Substitutions in a minibinder against a Microbacteriaceae monooxygenase

The target was an antibiotic biosynthesis monooxygenase from Microbacteriaceae, possibly a single domain of it: MFLTIARYTISAGNERTVLELVSELEAASREEEGCISFDAYLKTGDAQQLVLLERYESAAAFETHRASPHFERLVLGRIVPLLAARTVESFTLPEV

The starting design was a minibinder of 83 residues: SNVSEEIKKFTVDEENAERQLEAIRRVIRRFFRRVGEPGVEKEASKRMDLVRDSIEAVSGGGPVEVVVIFNGKELIPLARPAR

The site lay mostly on the target's strands, around Tyr41, Leu42 and Lys43, and ran into a loop at Thr44 and Gly45. The binder's third strand paired with this stretch through backbone hydrogen bonds from its Pro77 and Ala79. All structures and binding outcomes here are predictions, with no experimental measurements behind them. Each variant was made from, and compared with, the best design so far, called the incumbent.

The V3W+K9L variant was predicted to be a weaker binder than the starting design. Binder Val3, in a loop, had only grazed target Leu93, and Lys9, on the first strand, had only grazed target Tyr41. The variant could not be placed reliably on the target, and such marginal contacts did not explain the loss.

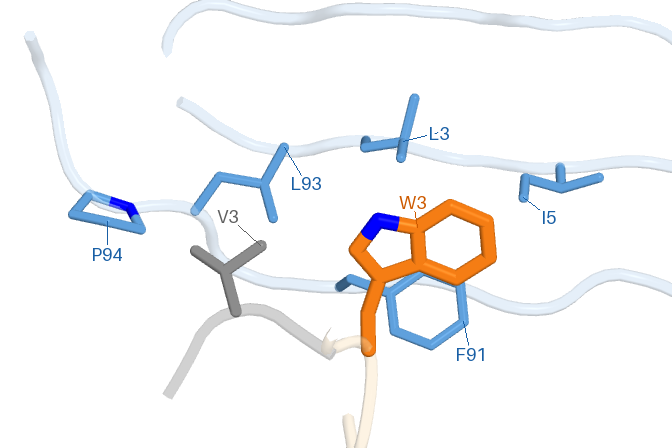
V3W laid onto the earlier pose near target Leu3, Phe91 and Leu93, with the old side chain gray, the new one orange and target residues blue. The close-ups each come from a single predicted structure, whose polar contacts are dashed; only those that persist from model to model count as bonds in the text.

When V67N+R80M went into the binder, predicted affinity fell. Val67, on the second strand, had rested against target Tyr41, while Arg80, on the third, had formed salt bridges with target Glu26 and Asp39 and a hydrogen bond to the backbone of Ala40. No dependable pose emerged. Asparagine is a polar partner for an aromatic ring, and methionine cannot form salt bridges, so either could have been responsible.

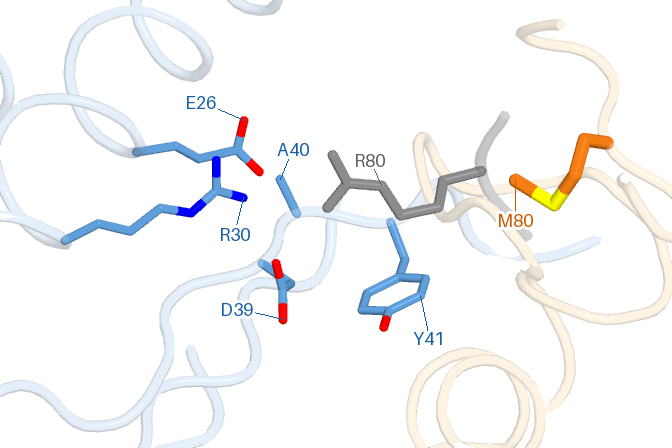
R80M laid onto the earlier pose, with target Glu26, Arg30, Asp39, Ala40 and Tyr41.

In a word, the prediction for E74K was worse. Glu74, on the binder's third strand, had paired with the positive charges of target Arg7 and Lys43. Lysine probably turned that attraction into repulsion, although the variant's placement was uncertain. The starting design remained the incumbent.

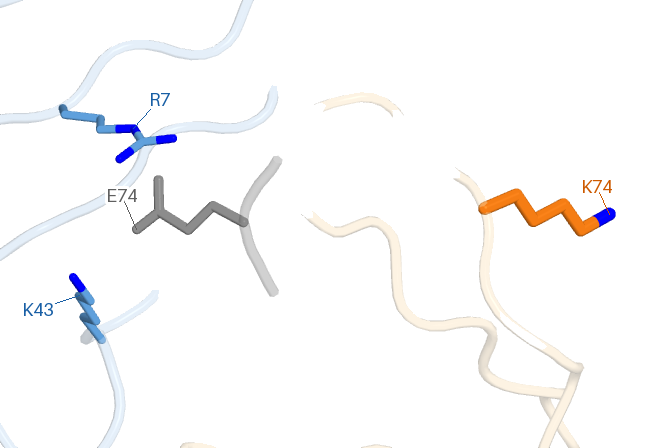
E74K laid onto the earlier pose, with target Arg7 and Lys43.

The L50E variant was predicted to bind far more strongly, and it became the incumbent. Leu50, on the binder's second helix, had scarcely reached target Thr44 and Gly45. Glutamate settled against both, and the neighbouring binder Val51 gained contact with Thr44. No salt bridge appeared, so a long side chain with a polar end may simply have suited this small, polar loop better than leucine did.

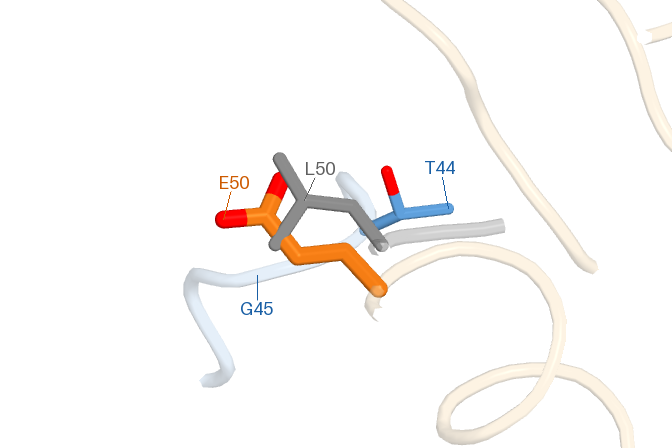
L50E beside target Thr44 and Gly45.

With R80D in the binder, computed affinity fell sharply, and no reliable pose remained. Arg80 had sat near a like charge, target Arg30, which aspartate might have complemented. However, it had also bridged to target Glu26 and Asp39 and lain against Tyr41. A short, negative side chain probably gave up that reach and repelled both acids, a reminder to weigh every charge around a position.

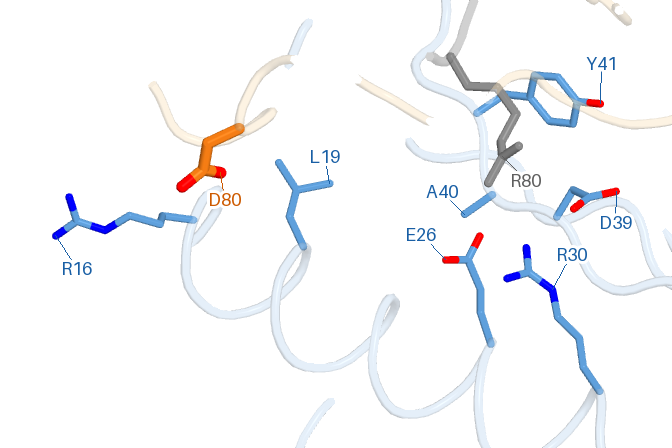
R80D laid onto the earlier pose, with target residues including Glu26, Arg30, Asp39 and Tyr41.

The predicted verdict on I76Q+L78N was far worse. On the binder's third strand, Ile76 had leaned on target Lys43, and Leu78 had nestled among target Tyr41, Lys43 and Val51. Lysine's hydrocarbon stem offers a nonpolar surface, which amides probably covered poorly. The variant had no trustworthy pose, and the blame could not be divided between its substitutions.

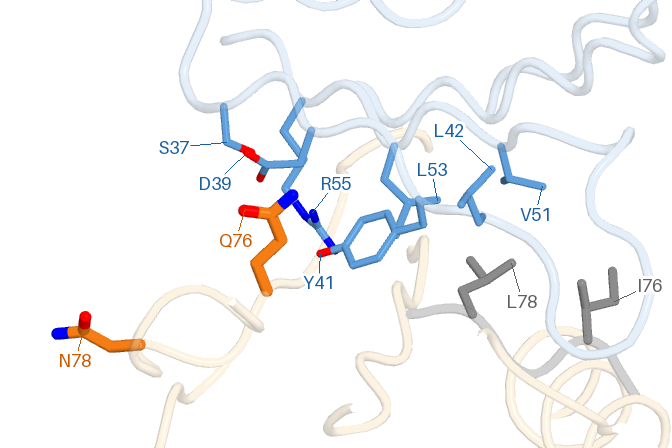
I76Q+L78N laid onto the earlier pose, with target residues including Tyr41, Leu42 and Val51.

The K9Y+V67F variant was modelled as a much weaker binder than the incumbent. Both binder positions had faced target Tyr41, Val67 closely and Lys9 only lightly. Aromatic rings can stack with tyrosine, but these may have crowded a space that valine already filled. The new contacts were uncertain, and neither substitution was tested alone.

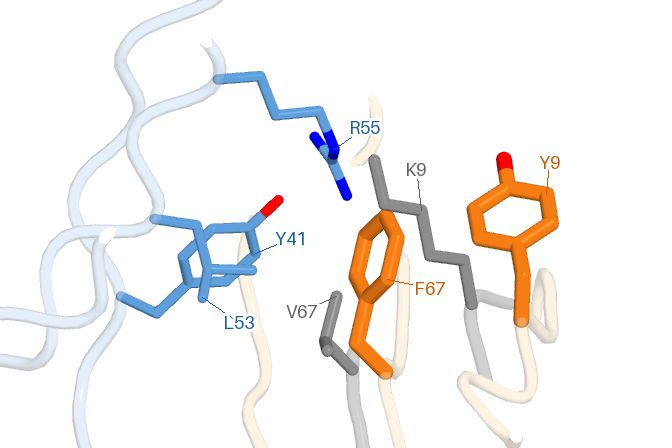
K9Y+V67F with target Tyr41, Leu53 and Arg55.

When V51Y was introduced, predicted affinity dropped steeply. The binder's Val51, on its second helix, had fitted against target Thr44. Tyrosine could not be positioned with confidence, but its much larger ring plausibly kept the helix from lying close to the target's loop.

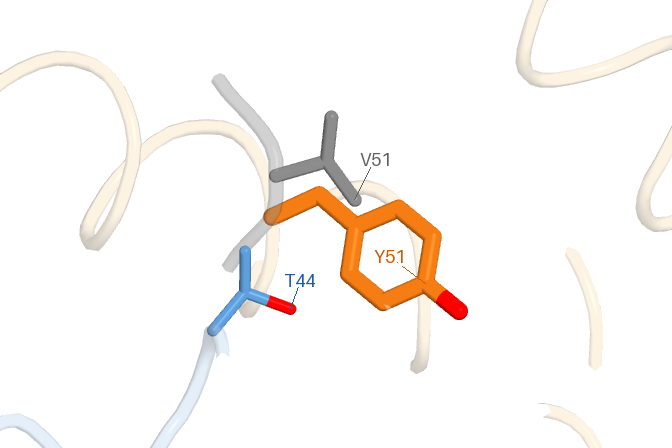
V51Y beside target Thr44.

Summed up in a word, T11I was neutral in the prediction. Neither threonine nor isoleucine at this position on the binder's first strand kept a consistent contact with the target, so the added hydrophobic surface presumably had nothing to meet. The substitution was not carried forward.

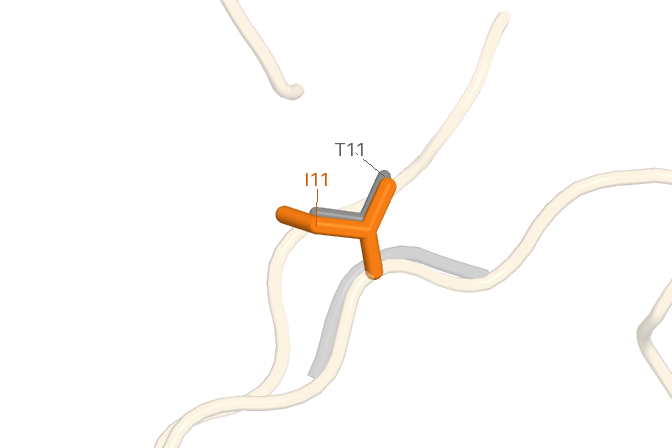
T11I, with no target residue close enough to be drawn.

The I76E variant was predicted to be a far weaker binder. Binder Ile76 had lain against target Lys43, so glutamate might have offered a salt bridge, yet no convincing pose was found. The position probably needed nonpolar contact with the lysine's stem more than a charge to match its tip.

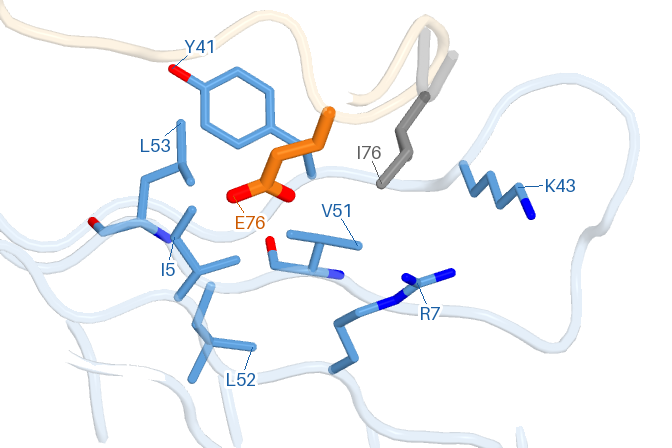
I76E laid onto the earlier pose, with target residues including Arg7, Lys43, Val51 and Leu53.

When V58L went into the binder, predicted affinity rose, and the substitution joined L50E in the incumbent. This second-helix position only brushed target Leu42, whether it held valine or leucine. The contacts therefore did not explain the gain, though leucine's greater preference for helices may have helped.

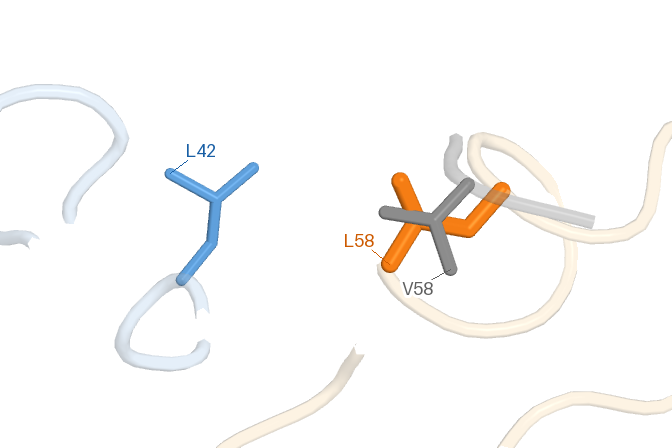
V58L beside target Leu42.

For L78Q, the computed outcome was much worse, with no dependable pose. Glutamine is similar in size to leucine, but burying its amide without hydrogen-bond partners is costly. This single substitution suggested that binder position 78 needed a hydrophobic side chain among target Tyr41, Lys43 and Val51, in keeping with the earlier variant that had asparagine there.

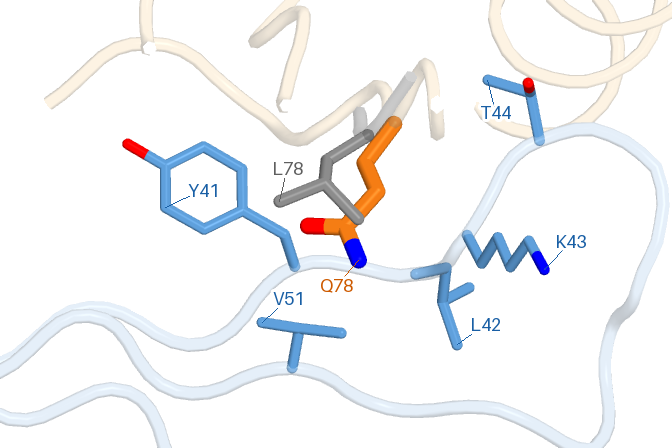
L78Q laid onto the earlier pose, with target residues including Tyr41, Lys43 and Val51.

The E65Y+E74W variant came out as a far weaker predicted binder than the incumbent. Glu65, on the binder's second strand, had touched and hydrogen-bonded to target Tyr41, and binder Glu74 had bridged to target Arg7 and Lys43. The variant's placement was unresolved. Tryptophan could not have kept the salt bridges, and tyrosine may have disturbed the hydrogen bond, but their separate costs were unknown.

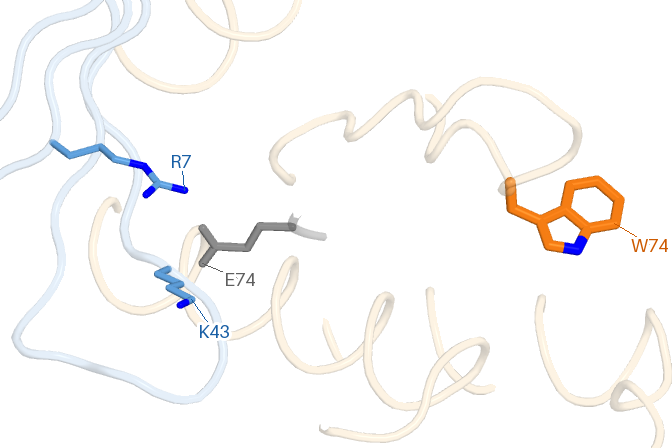
E74W laid onto the earlier pose, with target Arg7 and Lys43.

With E5L+N71L in the binder, modelled affinity rose, and both substitutions were kept. Glu5, on the first strand, had made no lasting contact, and Asn71, on the second, had just reached target Arg7. Both leucines lay against target Phe91. Meanwhile, binder Val3 lost its contact with that ring, and binder Glu74 lost its salt bridge to target Lys43. Covering the phenylalanine apparently outweighed those losses, although neither leucine could be credited alone.

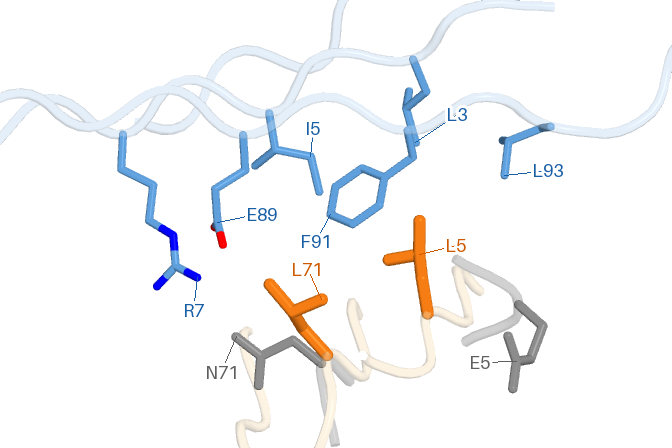
E5L+N71L with target residues including Arg7, Phe91 and Leu93.

In a word, the prediction for E50R was neutral, so the incumbent kept Glu50. Arginine rested against target Thr44 and Gly45 as glutamate had, and binder Leu5 picked up a contact with target Leu93. Since opposite charges fared about equally, the earlier gain at position 50 probably did not depend on negative charge.

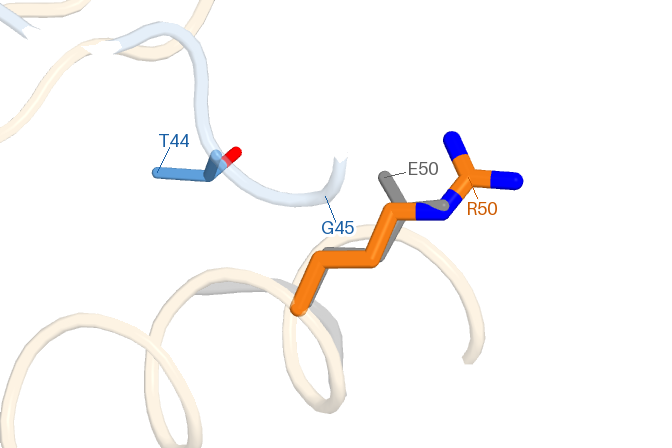
E50R beside target Thr44 and Gly45.

The V51S+L58F variant was predicted to bind much more weakly than the incumbent. On the binder's second helix, serine kept only a faint touch with target Thr44 where valine had sat snugly, while phenylalanine, like leucine before it, merely skimmed target Leu42. The lost packing at position 51 was a plausible cause, but a cost from the bulky phenylalanine could not be excluded.

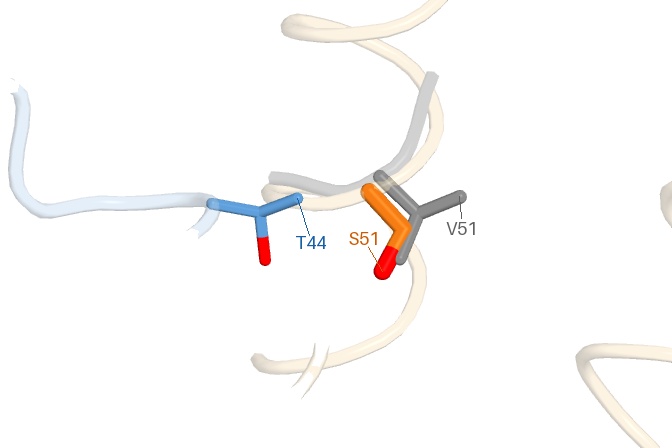
V51S beside target Thr44.

The best design overall carried E5L+L50E+V58L+N71L and was predicted, with a confident interface, to bind far better than the start: SNVSLEIKKFTVDEENAERQLEAIRRVIRRFFRRVGEPGVEKEASKRMDEVRDSIEALSGGGPVEVVVIFLGKELIPLARPAR

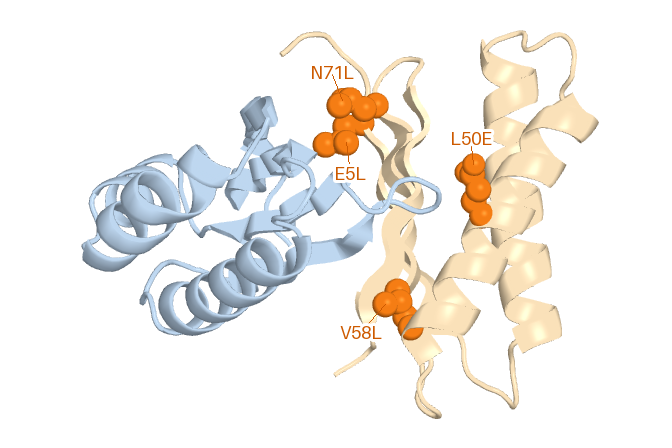
The whole final complex, with the target pale blue, the binder pale orange and side chains that differ from the start as orange spheres.

Against this target, the predictions favoured a binder strand paired with the backbone of target Leu42 and Thr44 and supported by aliphatic side chains: Ile76 on target Lys43, Leu78 among target Tyr41, Lys43 and Val51, and probably a compact Val67 on Tyr41. Around these, they favoured a long, positive residue at binder position 80 for target Glu26 and Asp39, and an acid at 74 for target Arg7. Binder Glu65 and Ile69 also met the target, at Tyr41 and at Ile5 and Leu53 respectively, but neither was varied alone.

Toward the edges, the predictions favoured leucines at binder positions 5 and 71, taken together, over target Phe91, and leucine at 58. Facing the target's Thr44 loop, they favoured valine at 51 and a long polar residue of either charge at 50. The changes to avoid were charge reversals at 74 or 80, polar residues at 76 or 78, and a large ring at 51, with less direct evidence against shrinking 51 or making 67 polar or bulky.